The starting design is an 89-residue helical minibinder against a pyrin domain-containing protein from Oreochromis.

Target sequence: KMTTPKEILLETLEHLGHDDFEKFKWHLKNNGSVEGLPAIPESKLENAERTDIVDLMFHTYCINTFEVTKNLLGSINRNDLLENLNNIIPEPKAFCWQHSHYHASLRQHH

Starting design: MEEEILERLEQDYEAMLELLERGDRRYVQYFTHFMTLLAKIAPDEEERKAAEEVYRKLADNDNKEERKELFERLYESFKRELEERIRRQ

Computed backbone of the complex, before any changes:
Amino acid sequence: KMTTPKEILLETLEHLGHDDFEKFKWHLKNNGSVEGLPAIPESKLENAERTDIVDLMFHTYCINTFEVTKNLLGSINRNDLLENLNNIIPEPKAFCWQHSHYHASLRQHH
Amino acid sequence: MEEEILERLEQDYEAMLELLERGDRRYVQYFTHFMTLLAKIAPDEEERKAAEEVYRKLADNDNKEERKELFERLYESFKRELEERIRRQ
């Protein structure tokens, strides 16, 4: 039996107290965390438990879930938890050359 | 270059398997990177969505043998696709 990605996220969210968890949900609703990714509607967040949030985030963000999580943890000043996630899932360095090319193309959108 | 992408795909797969065999939860790092790469190199949106759906299914799967089997199928499928692209060059 192996630790799953959902279990890692749940463990992270369980370290948030009530106030931090409400702030975390607020940022999910307002979608300011990562450009181009959707917000989660308040109706799905209002009475959601931490397990519900894990399911919602993996459904909504899929492979981007941990990037969103890290940004949200930074937004609520829980850099201790952000660093713990970076130790488990560091940023992929191999995407730098492709990411830079994509950014240049997208910036010419307007 | 497809050659560099294929090399990275193999490195991520091998690192993922090594950590998985040791029971080290850091395998998730390479699993996430591996699936992100697969979604990026998918030839069309249908295959990209299929890769993302596999990620969703595996994010909750705690059966080691099923997870390993799916990883092997995905790896072999995309390795073959990348090798074909390289051959066409």

All structures and outcomes here are computed rather than measured.

On binder helix 2, Arg25 forms a salt bridge with target Glu11, Val28 rests against target Pro5, Ile8 and Ile89, and Tyr27 and His33 hydrogen-bond to the target backbone at Thr3 and Pro90. On helix 3, Tyr55 covers target Phe58, Cys62 and Ile63, while Asp60 in the following loop pairs with target Lys6.

## Round 1: positions 56 and 62

With R56H+D62F included, the binder is predicted to underperform the starting design. Arg56 hydrogen-bonds to the backbone of target His59, and loop residue Asp62 lies against target Lys1. The variant cannot be placed reliably, so neither substitution can be singled out.

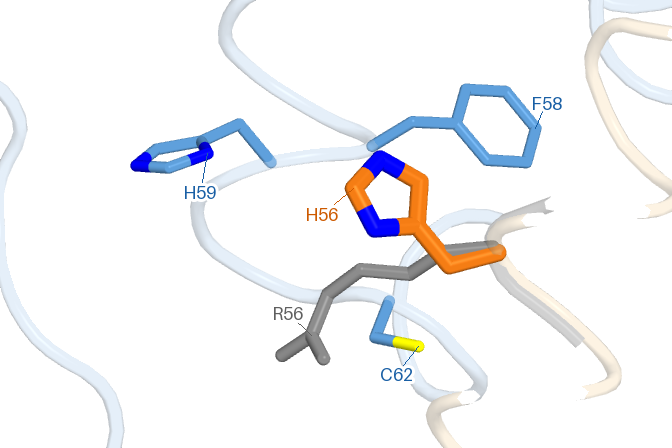
R56H, with the old side chain gray, the new one orange, and target Phe58, His59 and Cys62 blue. Each close-up shows one of several predicted models, with close polar atoms joined by dashes; some don't hold up in repeat predictions, and the text doesn't count them.

## Round 2: positions 25 and 37

When R25H+L37V is introduced, the modelled complex is weaker, and its geometry is uncertain. Histidine, shorter and mostly neutral, probably cannot keep the salt bridge to target Glu11, while valine may fall short of target Phe95, which Leu37 touches.

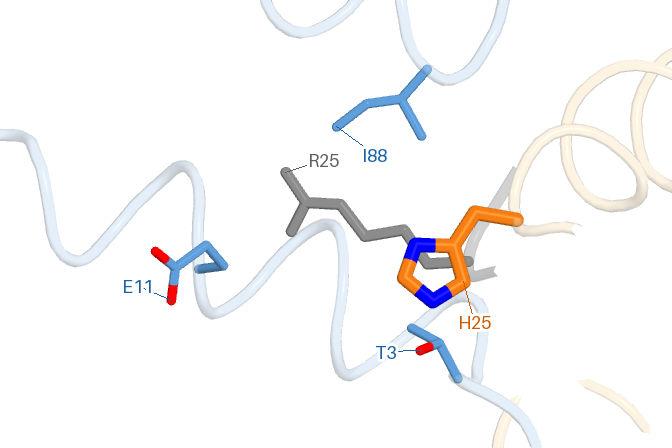
R25H beside target Thr3, Glu11 and Ile88.

## Round 3: positions 27 and 55

If you make Y27L+Y55I, predicted binding goes down. No dependable arrangement emerges, but leucine lacks a hydroxyl to bond with target Thr3, and isoleucine offers less surface than tyrosine to target Phe58, Cys62 and Ile63.

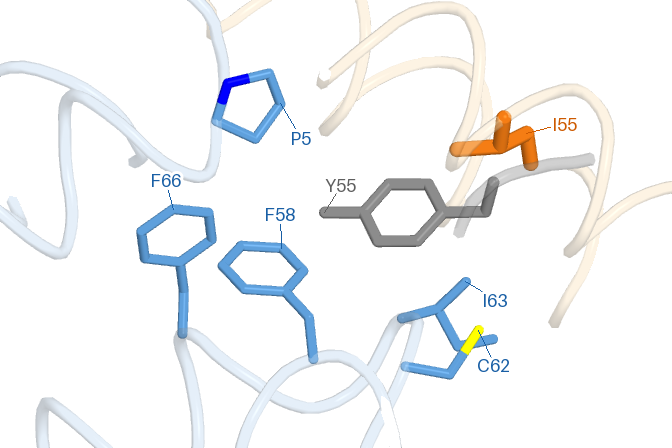
Y55I laid onto the earlier pose, near target Phe58, Cys62 and Ile63.

## Round 4: positions 28 and 52

The V28L+E52V variant is expected to lose affinity. Leucine may crowd the site Val28 fills among target Pro5, Ile8 and Ile89, and Val52 may miss Glu52's contact with target Cys62. Without a trustworthy model of the complex, both remain guesses.

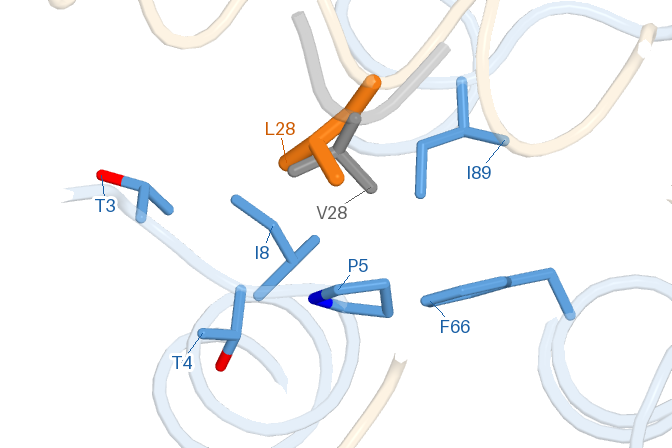
V28L among target Pro5, Ile8, Phe66 and Ile89.

## Round 5: positions 1 and 8

Applied to the working design, still the starting sequence, M1I+R8Y is predicted to disfavor binding. Met1 and Arg8 only graze target Trp97 and Ala94, and the variant finds no clear placement, so the contacts do not explain the result.

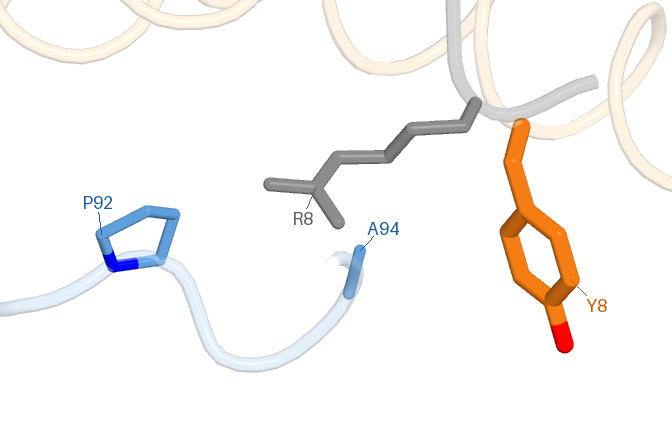
R8Y laid onto the earlier pose, near target Pro92 and Ala94.

## Round 6: positions 20 and 59

L20E+A59M is roughly binding-neutral in the prediction and is not kept. Glu20 touches target Met2 as leucine did. Met59 lies against target Pro5, Lys6 and Phe58 but loses Ala59's backbone hydrogen bonds to target Thr4 and Lys6, perhaps cancelling any benefit of its bulk.

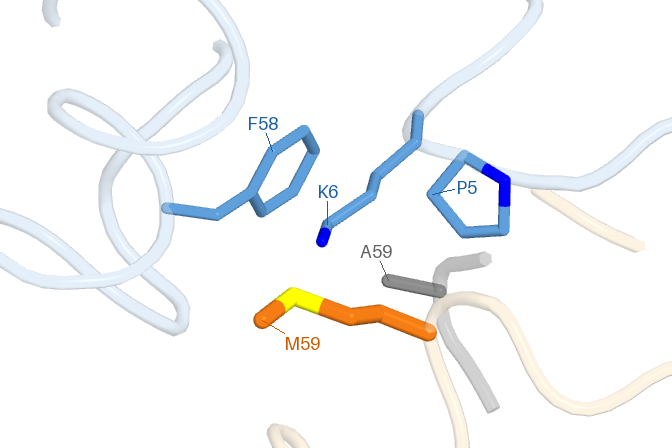
A59M beside target Pro5, Lys6 and Phe58.

## Round 7: positions 33 and 62

With H33F+D62T, the binder is expected to underperform the working design. Its placement is unresolved, but phenylalanine cannot donate His33's hydrogen bond to the backbone of target Pro90. Removing Asp62's charge beside target Lys1 may also matter.

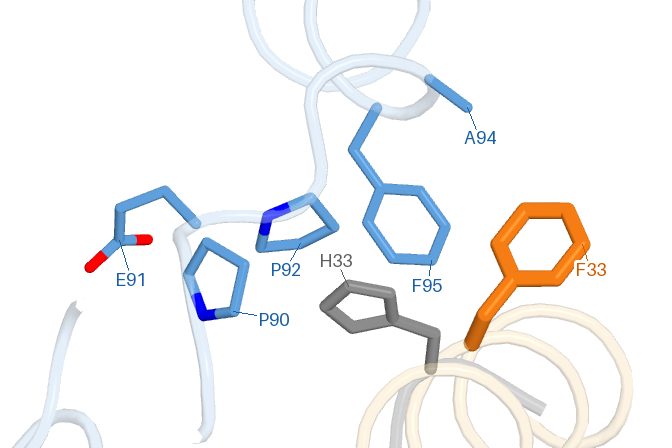
H33F laid onto the earlier pose, near target Pro90, Pro92 and Phe95.

## Round 8: positions 26 and 55

Introducing R26Y+Y55W gives a weaker predicted complex, with no settled orientation. Arg26 only brushes target Asn87 and Ile88, whereas Tyr55 sits against target Phe58, Cys62 and Ile63. Tryptophan may fit poorly there, though its effect is not isolated.

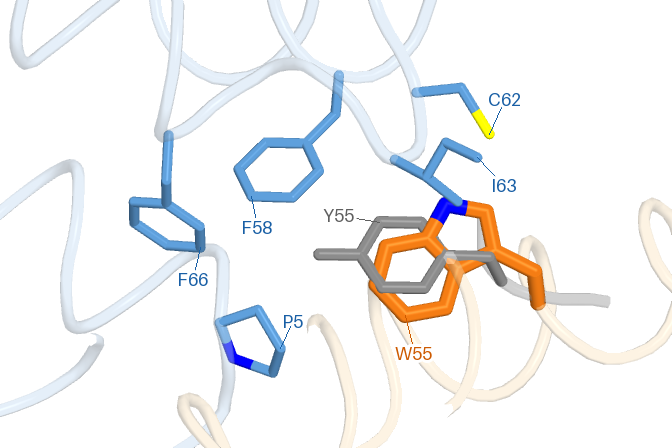
Y55W laid onto the earlier pose, near target Phe58, Cys62 and Ile63.

## Round 9: positions 59 and 62

If you make A59V+D62G, computed binding goes up, and this becomes the working design. Unlike methionine, Val59 adds packing against target Lys6 while retaining the backbone hydrogen bonds to target Thr4 and Lys6. Gly62 trades contact with target Lys1 for a backbone hydrogen bond to target Met2, plausibly because glycine frees the loop. Either substitution could account for the gain.

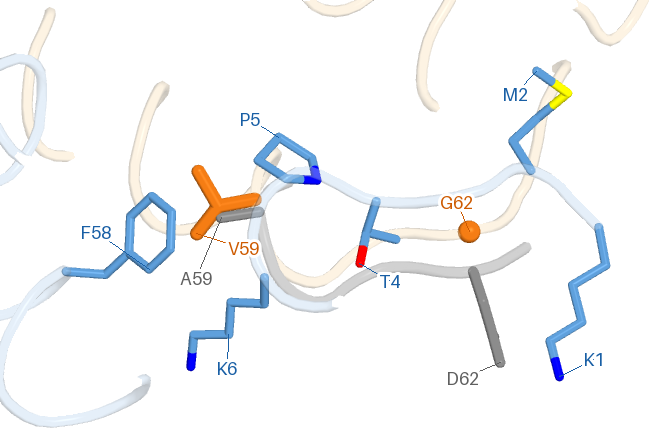
A59V+D62G with target Lys1, Met2, Thr4, Pro5, Lys6 and Phe58.

## Round 10: positions 2 and 27

The E2K+Y27F variant is predicted to lose affinity. Phe27 still touches target Met2 but, lacking the hydroxyl, drops the bond to target Thr3. Lys2 loses Glu2's faint contact with target Tyr102. The binder shifts, bringing other helix 1 residues onto target Phe95 and Tyr102 while helix 2 leaves target Ile89 and Pro90.

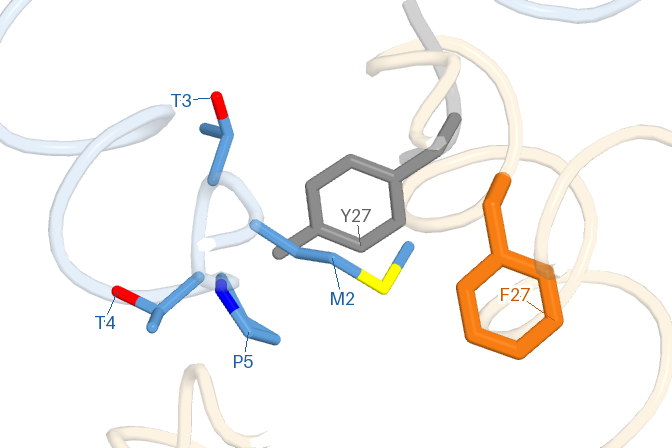
Y27F beside target Met2, Thr3, Thr4 and Pro5.

## Round 11: positions 29 and 64

Applied to the working design, Q29G+K64A strongly favors predicted binding and is carried forward. Gly29 only skims target Pro90, where glutamine packed. Ala64 gives up lysine's contact with target Met2, and Gly62 loses its bond to that residue. These losses do not explain the gain, though trimming side chains may let the binder settle better.

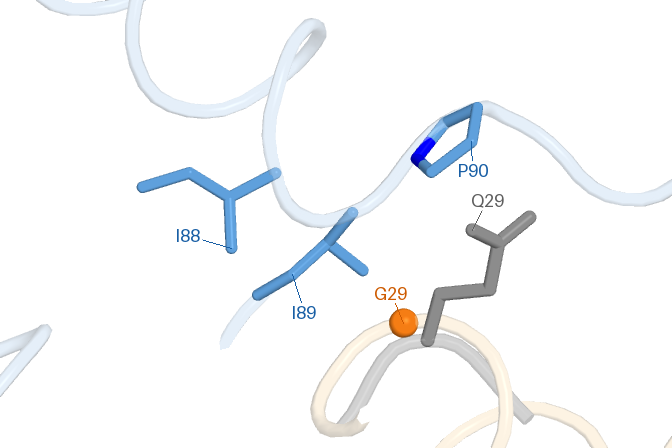
Q29G beside target Ile88, Ile89 and Pro90.

## Round 12: positions 8 and 33

R8A+H33R is a large loss for modelled binding. In the working design, Arg8 now hydrogen-bonds to the backbone of target Lys93 and lies against target Phe95; alanine does neither. Arg33 still touches target Pro92 but loses histidine's bond to target Pro90, suggesting that a donor also needs suitable geometry.

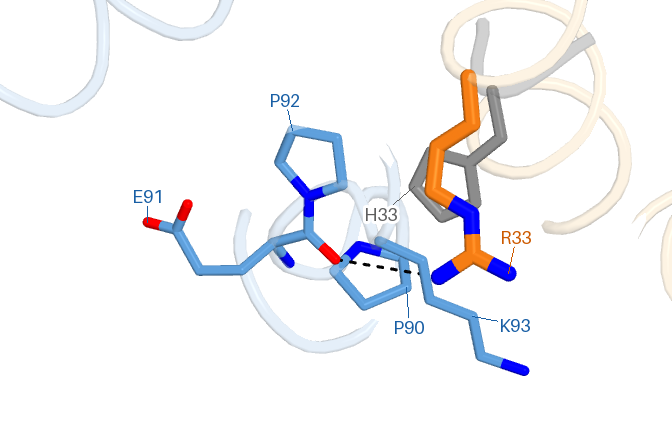
H33R beside target Pro90, Glu91, Pro92 and Lys93.

## Round 13: positions 4 and 48

With E4A+R48T, the binder is predicted to fall far below the working design. Ala4 loses Glu4's contact with target Phe95, and Thr48 loses arginine's marginal reach to target Gln108 and His109. Binder Phe31 and Arg56 also lose their contacts, so the cost may be spread across the interface.

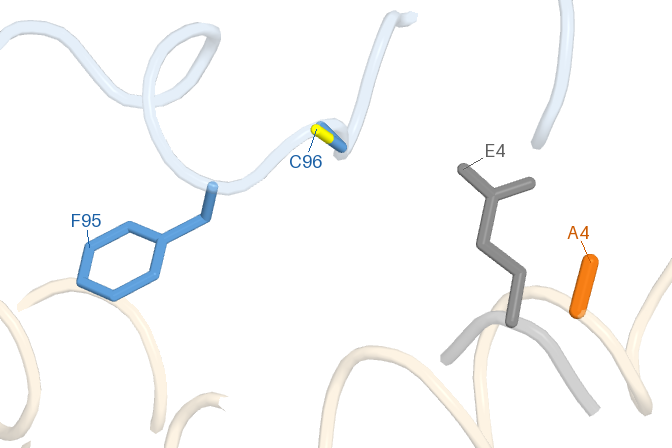
E4A beside target Phe95 and Cys96.

## Round 14: positions 25 and 85

When R25Q+R85Y is introduced, the computed complex is weaker. Neutral Gln25 meets target Thr3, Ile8 and Ile88 but forfeits the salt bridge to target Glu11. Tyr85 loses arginine's slight contact with target Tyr102. The binder moves, and His33 loses its backbone partner, target Pro90.

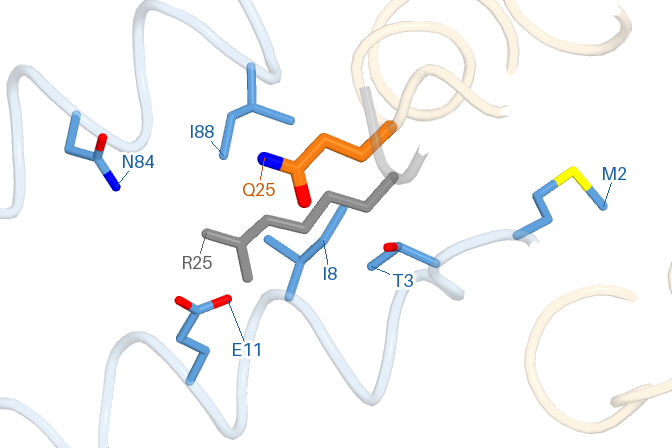
R25Q among target Thr3, Ile8, Glu11 and Ile88.

## Round 15: positions 8 and 25

If you make R8E+R25M, expected binding goes down. Met25 touches target Thr3 and Ile88 without a salt bridge, and Glu8 leaves target Lys93 and Phe95. Again the binder shifts and His33's hydrogen bond breaks, suggesting that Arg25's charge helps hold the alignment.

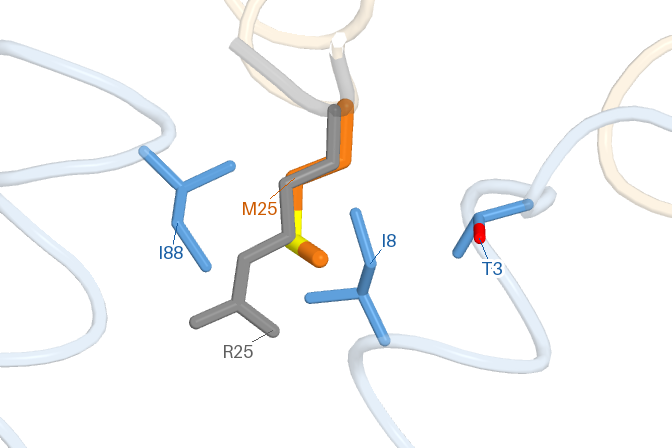
R25M with the old binder laid onto the new pose, near target Thr3, Ile8 and Ile88.

## Round 16: positions 27 and 39

The Y27H+A39D variant suffers a large drop in predicted affinity. The shorter His27 no longer bonds to target Thr3, and binder His33 and Arg56 lose their hydrogen bonds too. Asp39 makes no lasting contact; its charge may be unwelcome where alanine skirted target Ile63 and Leu106.

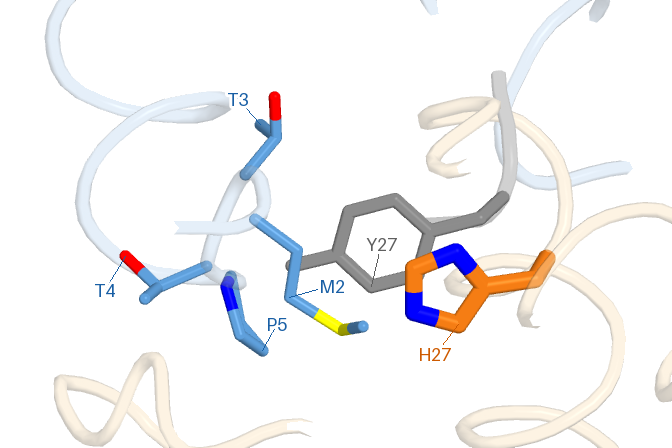
Y27H beside target Met2, Thr3, Thr4 and Pro5.

## Round 17: positions 48 and 56

Applied to the working design, R48H+R56L is about neutral for computed binding and is not kept. His48 loses only marginal contacts. Leu56 gives up the bond to target His59 but keeps target Cys62 and adds target Phe58, so hydrophobic packing may compensate.

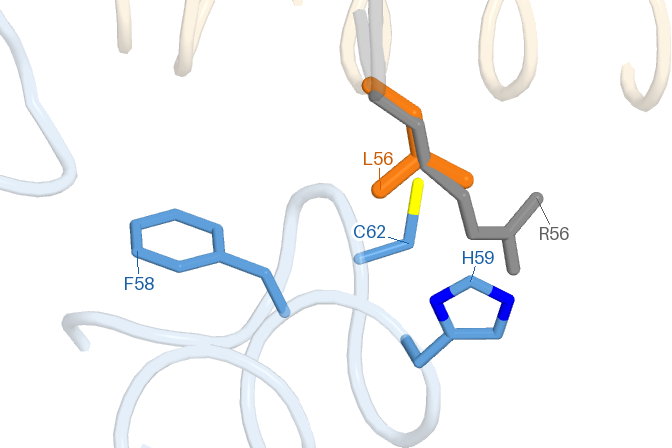
R56L beside target Phe58, His59 and Cys62.

## Round 18: positions 28 and 48

V28Y+R48Q is a large predicted loss for binding, with no credible docking. Val28 nestles among target Pro5, Ile8, Phe66 and Ile89, probably leaving no room for tyrosine. Peripheral Arg48 seems the less likely cause, given the tolerated histidine there.

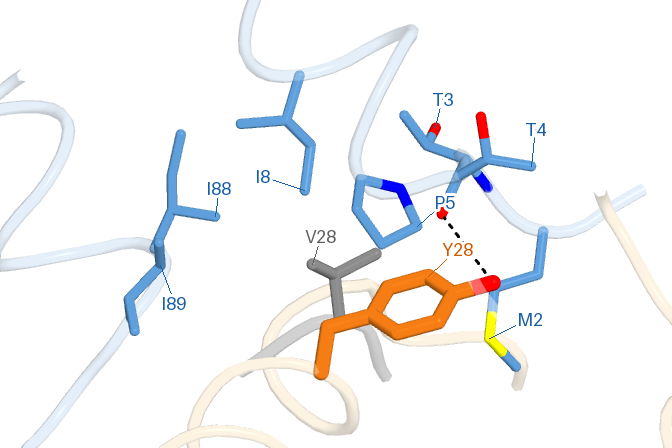
V28Y among target Pro5, Ile8, Ile88 and Ile89.

## The resulting design

The best design comes from round 11 and carries Q29G+A59V+D62G+K64A. It has a confidently modelled interface and is predicted to bind far better than the start.

Final sequence: MEEEILERLEQDYEAMLELLERGDRRYVGYFTHFMTLLAKIAPDEEERKAAEEVYRKLVDNGNAEERKELFERLYESFKRELEERIRRQ

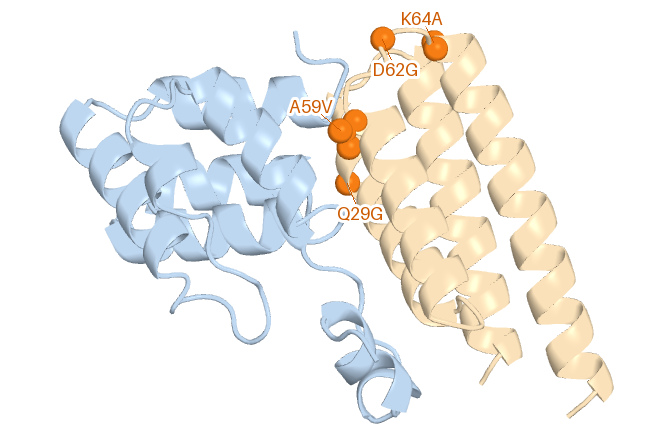
The final complex, with the target pale blue, the binder pale orange and side chains that differ from the start as orange spheres.

Because substitutions come in pairs, preferences at single positions are inferred. On binder helix 2, the predictions favor a positive Arg25 facing target Glu11, a compact hydrophobic Val28, and Tyr27 and His33 as donors to the target backbone. They also favor Tyr55 over target Phe58, Cys62 and Ile63, a modest hydrophobic residue at 59 that preserves backbone bonding, and Glu4 and Arg8 reaching target Phe95. Asp60 keeps its salt bridge to target Lys6 but is untested.

Small residues are favored at binder positions 29, 62 and 64, and position 56 appears to accept leucine. The predictions argue against enlarging Val28, neutralizing Arg25, reshaping Tyr55, shortening Glu4 or Arg8, or replacing Tyr27 or His33, even when new contacts appear elsewhere.